The target is the anti-sigma factor antagonist from Bacillaceae.

Target sequence: MIQLSYSISGEHIVIQLSGDLDIESTELIEQELIPMLEKYQSIRLDFEKVLFVDSSGIGILMFLVQTLQEQNKEITICNVTAEVMEVLKLLQIPEILGESIFA

Starting antibody Fv, with its heavy chain (HC) and light chain (LC) each numbered sequentially: VH: EVQLVQSGAEVKKPGSSVKVSCKASGGTFSKAAISWVRQAPGQGLEWMGVIDISSDTTNYAQKFQGRVTITADESTSTAYMELSSLRSEDTAVYYCARSEDNYLRIEYWGQGTLVTVSS VL: NFMLTQPHSVSESPGKTVTISCTRSSGSNVEMQAQWYQQRPGSAPTTVIYENDKRFSGVPDRFSGSIDSSSNSASLTISGLKTEDEADYYCQSDDILSIILVFGGGTKLTVL

Predicted structure:
């Protein structure tokens, strides 16, 4: 089960995700996290503690980023581990979402 | 500095409604959030709900869903809490509580408004 | 939703140190954050600690807060106890995903 912690500063929020980004996290992200993020203009997702991603987790990540970008929000992803980044690169995710998002 | 001044005490009959006001001064009201918290005599603090003024959204505790309405008027820097279908167990001191940039932390409290519900 | 459990009362002598616990029930996808409030008899609450361990403006440094994520608990510690510290203390936490705030039941601190 994925866990999160947060830090709020005005219209900016940092969300640190912890655990696996997979099918079990999709409902939480789609139905709870994305709606909550609508109140913020700038979002940073901290992946330091994300240890595993699968195809479902990558799909929901793409949906999250694209939904926030369509709302004209600033979204970045930081601290992606080498193992997770390799999976994302194999599927060309940084190219699809934009290299600048990954800081 | 931020101050919150609430309307005066009220005595209500069961089945009626009460609307408590909370006038804010200082800070930037449009970026604040106002929670309402009540305290029955001799009891603890009970969160009722919040209005996040910057996003114009409200959330209510499930216990009060359908009976409470929280609103804000930016032109007067005033928040309101209305509680309907009053019962004797609604007798309490009602506090407004203000958050500046993080609605999850309360920074300033109003003086409280006693609402007494009696037949 | 979750509950926050505090001891009903604690007591300690002037000059000593007291710790008030606040334990969150299980079932949250959000790591615990805690705020602490002081309420003297007949008065509105005032904010003491926010964001786990940060003192609100004007709060003496003998007040400190901490969080223990592994036990789902927060603590308020008051050192160098003074009689003016006699009050009710409430912890508060949240579920940011559901946009709810939860208060603990409160702890009556007696300074003897």
């Amino acid at each position: 089960m994925i866990q999160l912690s947060y830090s709020i500063s005005g219209e900016h929020i940092v969300i640190q995700l912890s655990g696996d980004l997979d099918i079990e996290s999709t409902e939480l992200i789609e139905q709870e996290l994305i709606p909550m993020l609508e109140k913020y203009q700038s979002i940073r997702l901290d992946f330091e503690k994300v240890l595993f991603v699968d195809s479902s987790g990558i799909g929901i990540l793409m949906f999250l980023v694209q939904t926030l970008q369509e709302q004209n929000k600033e979204i970045t992803i930081c601290n992606v581990t080498a193992e997770v980044m390799e999976v994302l690169k194999l599927l060309q995710i940084p190219e699809i979402l934009g290299e600048s998002i990954f800081a | 500095e931020v101050q919150l001044v609430q309307s005066g005490a009220e005595v209500k009959k069961p089945g009626s409604s009460v609307k408590v006001s909370c006038k804010a001064s200082g800070g930037t009201f449009s970026k604040a959030a106002i929670s309402w918290v009540r305290q029955a005599p001799g009891q603890g603090l009970e969160w009722m709900g919040v209005i996040d003024i910057s996003s114009d959204t409200t959330n209510y505790a499930q216990k009060f869903q359908g009976r409470v309405t929280i609103t804000a008027d930016e032109s007067t820097s005033t928040a309101y809490m209305e509680l309907s279908s009053l019962r004797s167990e609604d007798t309490a001191v009602y506090y407004c509580a203000r958050s500046e940039d993080n609605y999850l932390r309360i920074e300033y409290w109003g003086q409280g408004t006693l609402v007494t519900v009696s037949s | 939703n979750f509950m926050l459990t505090q001891p009903h009362s604690v007591s300690e002598s002037p000059g000593k140190t007291v710790t008030i616990s606040c334990t969150r029930s299980s079932g949250s996808n959000v790591e615990m954050q805690a705020q602490w409030y002081q309420q003297r008899p007949g008065s509105a609450p005032t904010t003491v600690i926010y964001e786990n361990d940060k003192r609100f403006s004007g709060v003496p440094d003998r007040f400190s807060g901490s969080i223990d994520s592994s036990s789902n608990s927060a603590s308020l510690t008051i050192s160098g106890l003074k009689t003016e510290d006699e009050a009710d203390y409430y912890c508060q936490s949240d579920d940011i995903l559901s946009i709810i705030l939860v208060f603990g039941g409160g702890t009556k601190l007696t300074v003897l």

All structures and binding outcomes described here are computed, not measured.

The first variant is LC N29S/Q33N, both in CDR-L1. LC N29 hydrogen bonds to the backbone of target I2, pairs backbone to backbone with target L4 and rests against target L28, while LC Q33 touches target Y6 and bonds to its backbone. Predicted binding is weaker than for the starting design. The shorter side chains keep the packing but lose the bonds to target I2 and Y6, probably for lack of reach. Either substitution could be responsible.

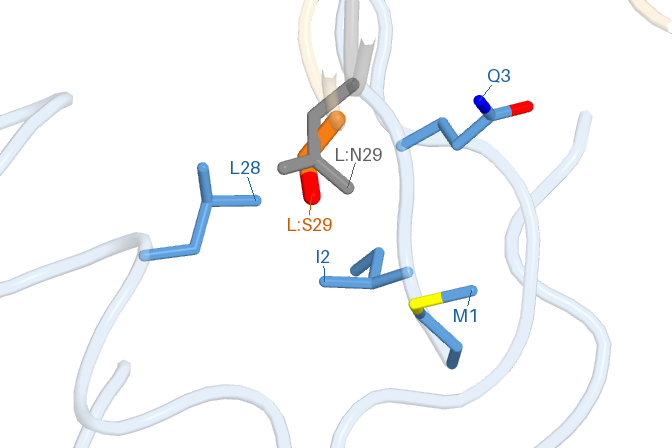
LC N29S near target M1, I2, Q3 and L28, with the old side chain in gray, the new one in orange and target residues in blue. These views use one predicted model apiece and draw its polar contacts as dashes; a bond that most other predictions lack is treated as absent in the text.

HC D52W replaces a CDR-H2 aspartate that forms a salt bridge with target K39. The substitution is computed to be strongly unfavorable, and the starting design remains the current lead. The variant cannot be placed reliably on the target, so its contacts are unknown. Both the lost charge and the bulk of tryptophan are plausible causes.

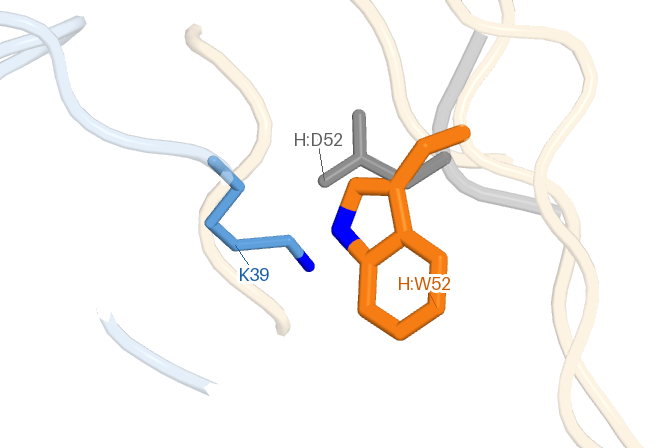
HC D52W beside target K39, with the variant laid onto the earlier design's pose.

LC V30I adds a carbon to a valine that sits against target L4 and Y6. Predicted binding is stronger, and this variant becomes the current lead. Isoleucine touches the same residues, while HC D101 gains contact with target S9 and LC L97 loses target L4 and L33. The larger side chain may fill the space better in this setting, though the contacts offer no clear explanation.

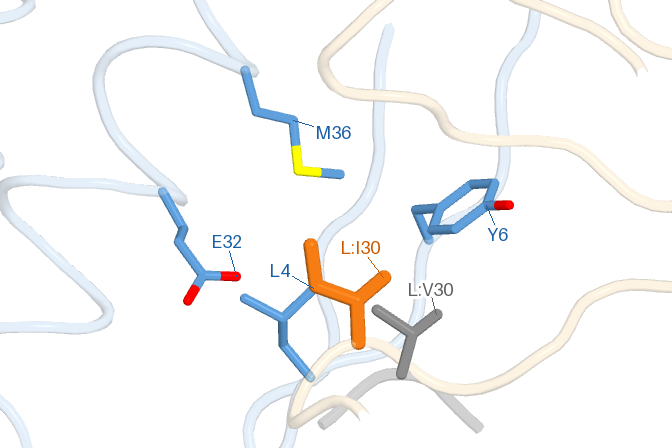
LC V30I with target L4, Y6, E32 and M36.

In CDR-H3, HC D101Y changes an aspartate that lies against target S9 and hydrogen bonds to both that serine and the backbone of target G10. Predicted binding is much weaker. Tyrosine keeps only a bond between its own backbone and that of target G10, which suggests that a small hydrogen bond acceptor suits this spot better than a large ring.

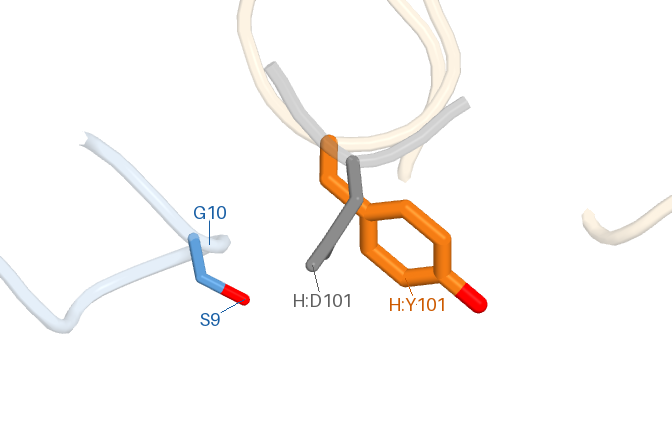
HC D101Y next to target S9 and G10.

HC S55R/LC S98K puts long, positively charged side chains in place of serines in CDR-H2 and CDR-L3, neither of which has a lasting contact with the target. The pair is computed to be favorable and joins LC V30I in the current lead. HC R55 hydrogen bonds to the backbone of target G10 and lies against target Y40, and LC K98 forms a salt bridge with target E32. Nearby, LC L97 picks up target L4, L28 and L33.

Longer reach probably helps, but neither substitution can be credited alone. Some contacts also disappear, including the salt bridge from HC D52 to target K39, so that bridge looks dispensable here.

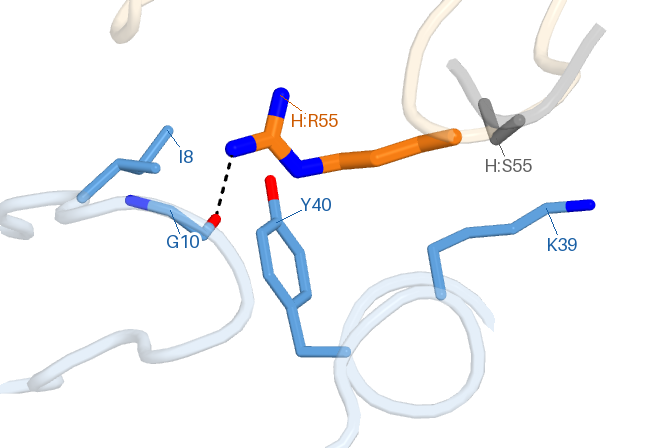
HC S55R among target I8, G10, K39 and Y40, with the old binder laid onto the new pose.

LC I30Y/L97F swaps branched side chains for aromatic rings. LC I30 touches target L4 and Y6, and LC L97 nestles between target L4 and the helical residues L28, E32, L33 and M36. The result is much weaker predicted binding. Both rings keep most of these neighbors, but LC F97 loses target L28, LC N29 loses its bond to target I2, and the LC K98 salt bridge breaks. One or both rings may be crowding the surrounding residues.

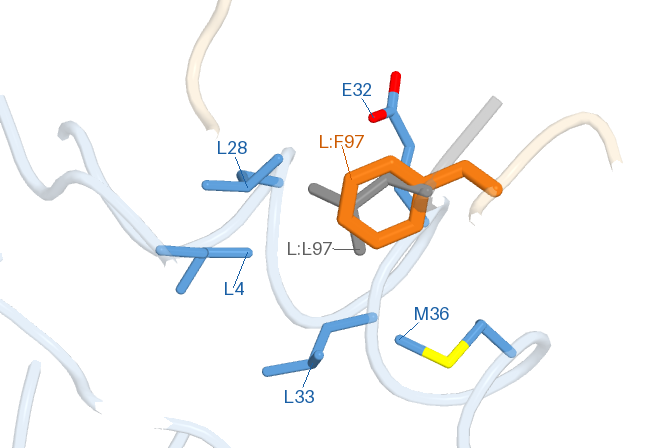
LC L97F with target L4, L28, E32, L33 and M36.

HC D56E lengthens an acidic CDR-H2 residue that makes no consistent contact with the target. Predicted binding is essentially unchanged, and the current lead stays. Glutamate also finds no partner, which likely explains the indifference, although HC R55 and T57 now lean on target K39.

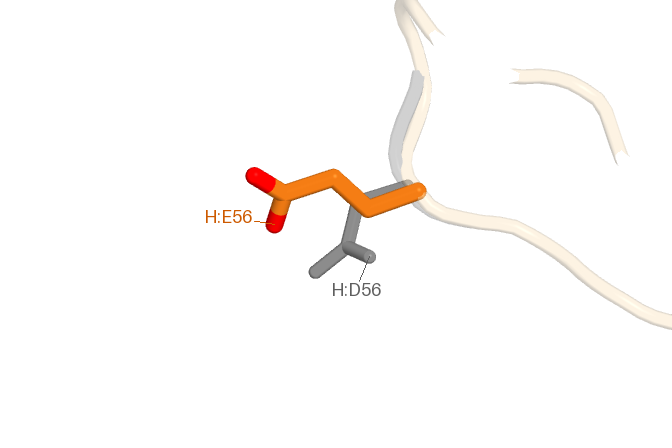
HC D56E, with no target residue close enough to draw.

Next comes LC S28F, at a serine that only grazes target Q3. It is computed to be unfavorable. Phenylalanine engages target Q3 no more closely, and the contacts gained elsewhere, with target Y6 and I8, do not explain the decline. One possibility is that the hydrophobic ring has nowhere to bury itself.

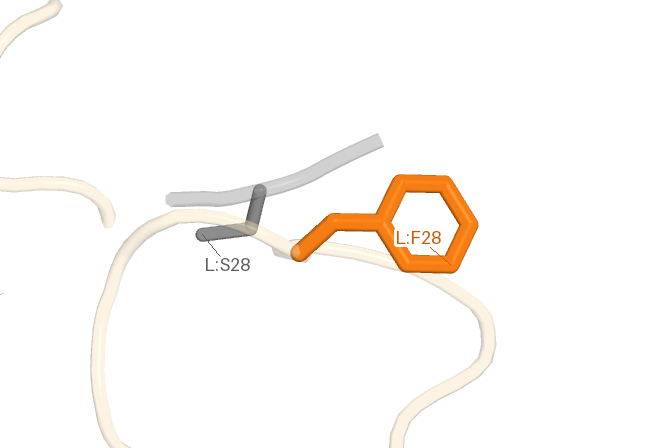
LC S28F, with no target residue within drawing distance.

HC R105Y replaces a CDR-H3 arginine that brushes target Y6. Predicted binding weakens. The new tyrosine has no stable contact with the target, though HC L104 and LC Q33 gain interactions with target Y6. Arginine's charge or flexibility may matter, but the contacts leave the cause open.

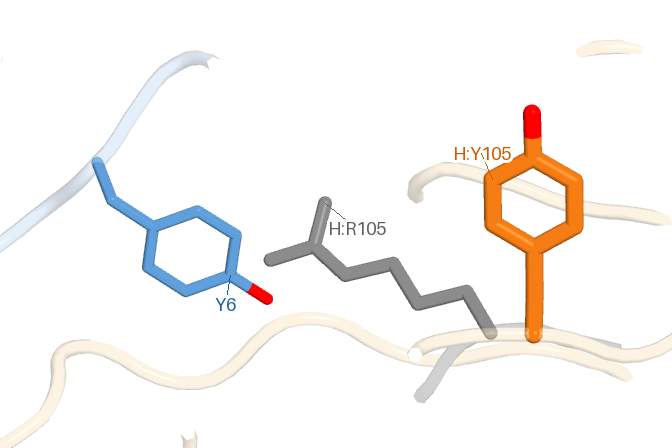
HC R105Y near target Y6.

HC D56G removes the side chain of the CDR-H2 aspartate that stays clear of the target. The substitution is computed to be neutral and is not carried forward. Glycine makes no lasting contact either, and a new backbone hydrogen bond from LC S28 to target Q3 brings no evident benefit. With glutamate and glycine both tolerated, this side chain seems to contribute little.

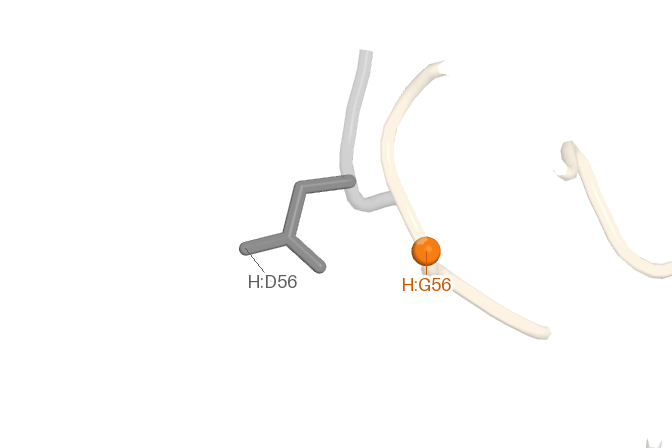
HC D56G, with no target residue near enough to show.

LC L97M puts an unbranched, flexible side chain where leucine meets target L4, L28, E32, L33 and M36. Predicted binding is weaker than for the current lead. Methionine keeps all of these but target L28, and LC K98 loses its salt bridge with target E32. Since both residues are hydrophobic, the preference probably reflects leucine's shape, which may also help position the lysine next door.

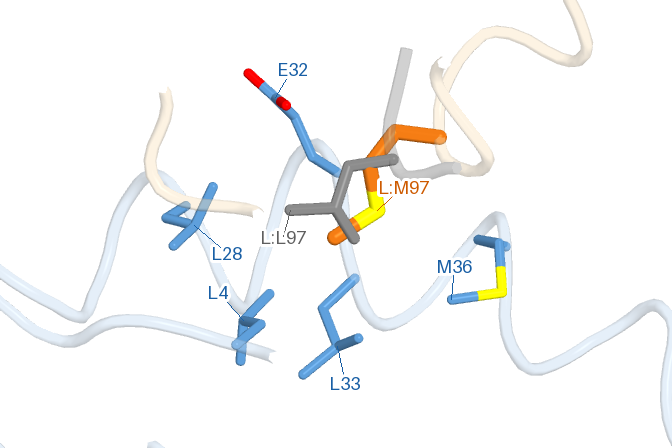
LC L97M surrounded by target L4, L28, E32, L33 and M36.

HC T57Q/LC N29L alters both chains. HC T57 has only a glancing contact with target K39, whereas LC N29 bonds to the backbones of target I2 and L4 and touches target L28. The combination is computed to be strongly unfavorable. HC Q57 finds no steady partner. LC L29 adds contact with target M1, but its side chain cannot hydrogen bond to target I2, and both the LC K98 salt bridge and the contact between LC L97 and target L28 vanish. As in the first variant, losing the asparagine is a plausible cause, though it is not tested alone.

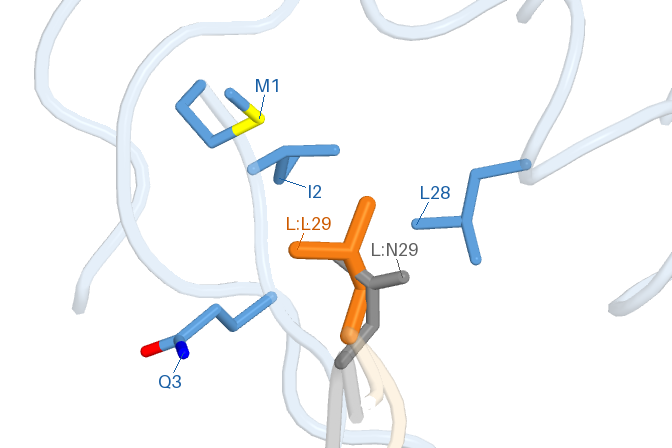
LC N29L with target M1, I2, Q3 and L28.

In LC S28T/I96L, the serine being replaced skims target Q3 and the isoleucine rests on target Y6 and M36. Predicted binding stays about the same, so the current lead is kept. Each new residue reproduces its predecessor's contacts, while HC D101 gains target I8 and HC R105 settles against target Y6. LC position 96 appears to accept either branching pattern in a hydrophobic side chain of this size.

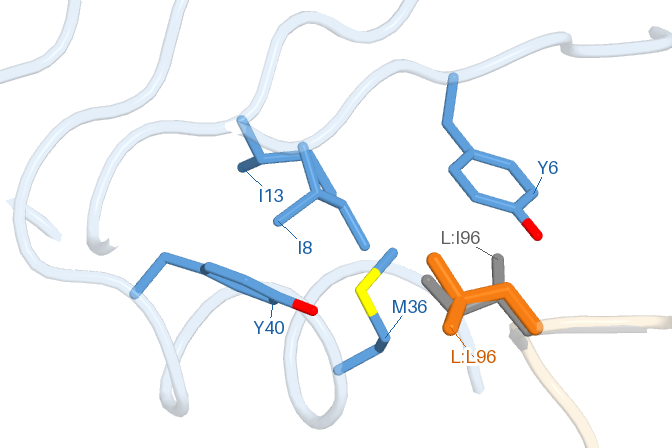
LC I96L among target Y6, I8, I13, M36 and Y40.

LC I30V returns the isoleucine against target L4 and Y6 to the original valine. This is computed to be favorable, and the variant becomes the current lead, retaining HC S55R/LC S98K. Valine touches the same residues and LC L97 loses target M36, so the contacts do not account for the gain. Isoleucine is preferred before the arginine and lysine are added, and valine afterward. Perhaps that pair seats the antibody a little differently, and a substitution is worth retesting once its surroundings change.

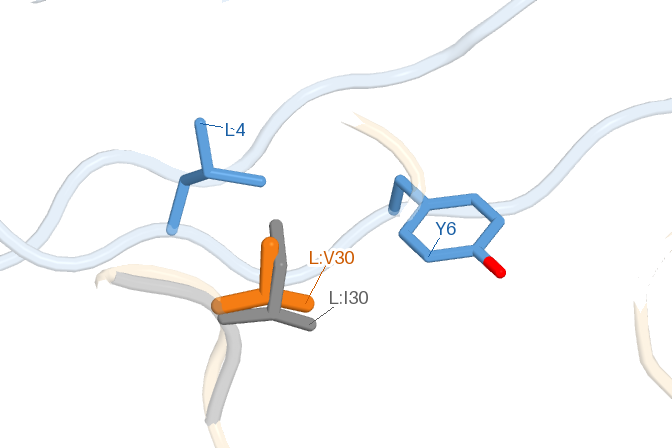
LC I30V against target L4 and Y6.

LC V30Y places an aromatic ring at that same contact with target L4 and Y6, this time leaving LC L97 in place. Predicted binding is far weaker. Tyrosine extends to target L28 and E32 and hydrogen bonds to the latter, but LC L97 loses target L28 and HC N102 loses its hold on target Y6. The ring seems to win its contacts at the expense of other residues, which would also fit the earlier LC I30Y/L97F result.

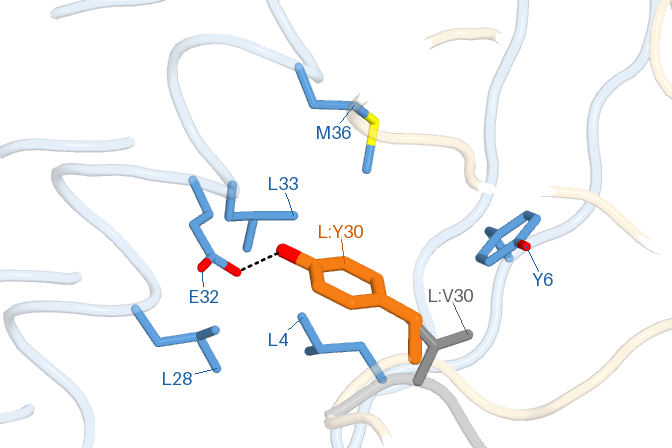
LC V30Y with target L4, Y6, L28, E32, L33 and M36.

LC L97N substitutes a polar residue of similar size for the leucine now touching target L4, L28, E32 and L33. The change is computed to be highly unfavorable. Asparagine only grazes target Q31, E32, P35 and M36, and the antibody shifts on the target, with HC R55 losing target G10 and Y40. An amide is probably a poor match for this largely hydrophobic patch, and the distant losses suggest that leucine anchors the whole arrangement.

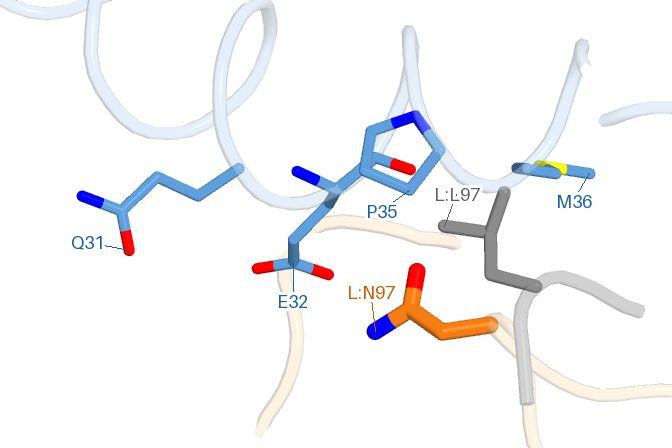
LC L97N near target Q31, E32, P35 and M36, with the old binder laid onto the new pose.

HC N102D gives a negative charge to a CDR-H3 residue that lies against target Y6 and hydrogen bonds to it. Predicted binding is weaker. Aspartate makes only slight contact with target Y6 and I8, and new interactions between HC R55 and target K39 do not compensate. It lacks asparagine's side-chain hydrogen bond donor and is harder to pull out of water, either of which could explain the loss.

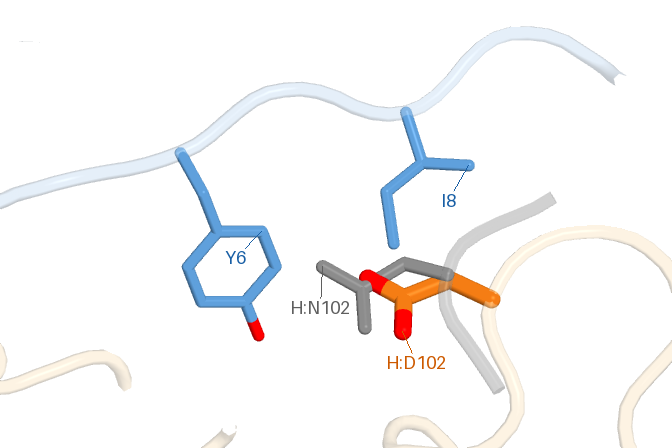
HC N102D beside target Y6 and I8.

LC V30S trades the valine on target L4 and Y6 for a smaller, polar residue. The substitution is computed to be unfavorable, leaving the current lead in place. Serine merely brushes target Q3 and L4 and no longer reaches target Y6, so it likely offers too little hydrophobic surface.

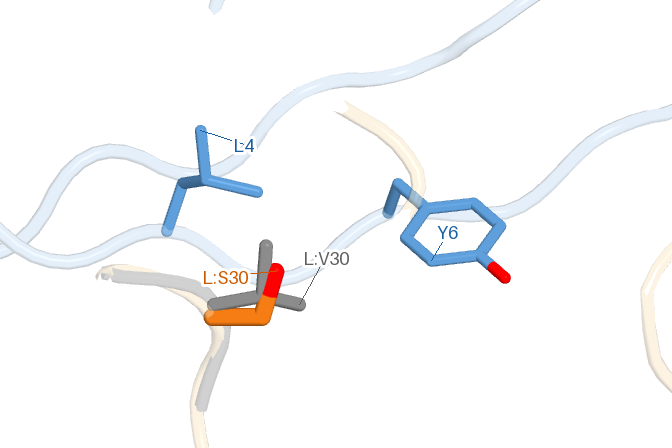
LC V30S with target L4 and Y6.

The best design overall is the lead reached with LC I30V. It differs from the start only by HC S55R/LC S98K, and its predicted binding is much stronger, with a confidently modelled interface.

Final sequence: VH: EVQLVQSGAEVKKPGSSVKVSCKASGGTFSKAAISWVRQAPGQGLEWMGVIDISRDTTNYAQKFQGRVTITADESTSTAYMELSSLRSEDTAVYYCARSEDNYLRIEYWGQGTLVTVSS VL: NFMLTQPHSVSESPGKTVTISCTRSSGSNVEMQAQWYQQRPGSAPTTVIYENDKRFSGVPDRFSGSIDSSSNSASLTISGLKTEDEADYYCQSDDILKIILVFGGGTKLTVL

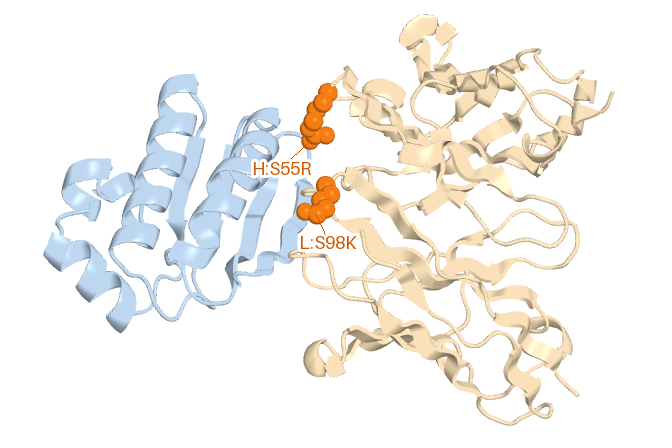
The final complex, with the target in pale blue, the antibody in pale orange and side chains that differ from the start as orange spheres.

For this target, the predictions favor a hydrophobic center built from medium-sized, branched side chains. Leucine is preferred at LC 97, against target L4, L28, E32 and L33. LC 30 covers target L4 and Y6, best as valine once HC R55 and LC K98 are present, and LC 96 can be isoleucine or leucine against target Y6 and M36.

Around that center, they favor well-placed polar groups. LC N29 and E31 pair with the backbone of target L4, and the asparagine also bonds to the backbone of target I2. LC D94 and a neutral HC N102 hydrogen bond to target Y6, with HC R105 alongside and HC Y103 on target I8, while a compact HC D101 bonds to the backbone of target G10. Long, positive side chains at HC 55 and LC 98 are favored as a pair, the first reaching target G10 and Y40 and the second target E32.

The predictions argue against tyrosine or serine at LC 30, methionine or asparagine at LC 97, and aspartate at HC 102. Both variants that replace LC N29 fare worse, as does every variant that introduces an aromatic ring, including those at HC 52, 101 and 105 and LC 28. HC 56, by contrast, tolerates change. Across the series, a side chain that fits while preserving its neighbors' interactions tends to be favored over one that simply touches more of the target.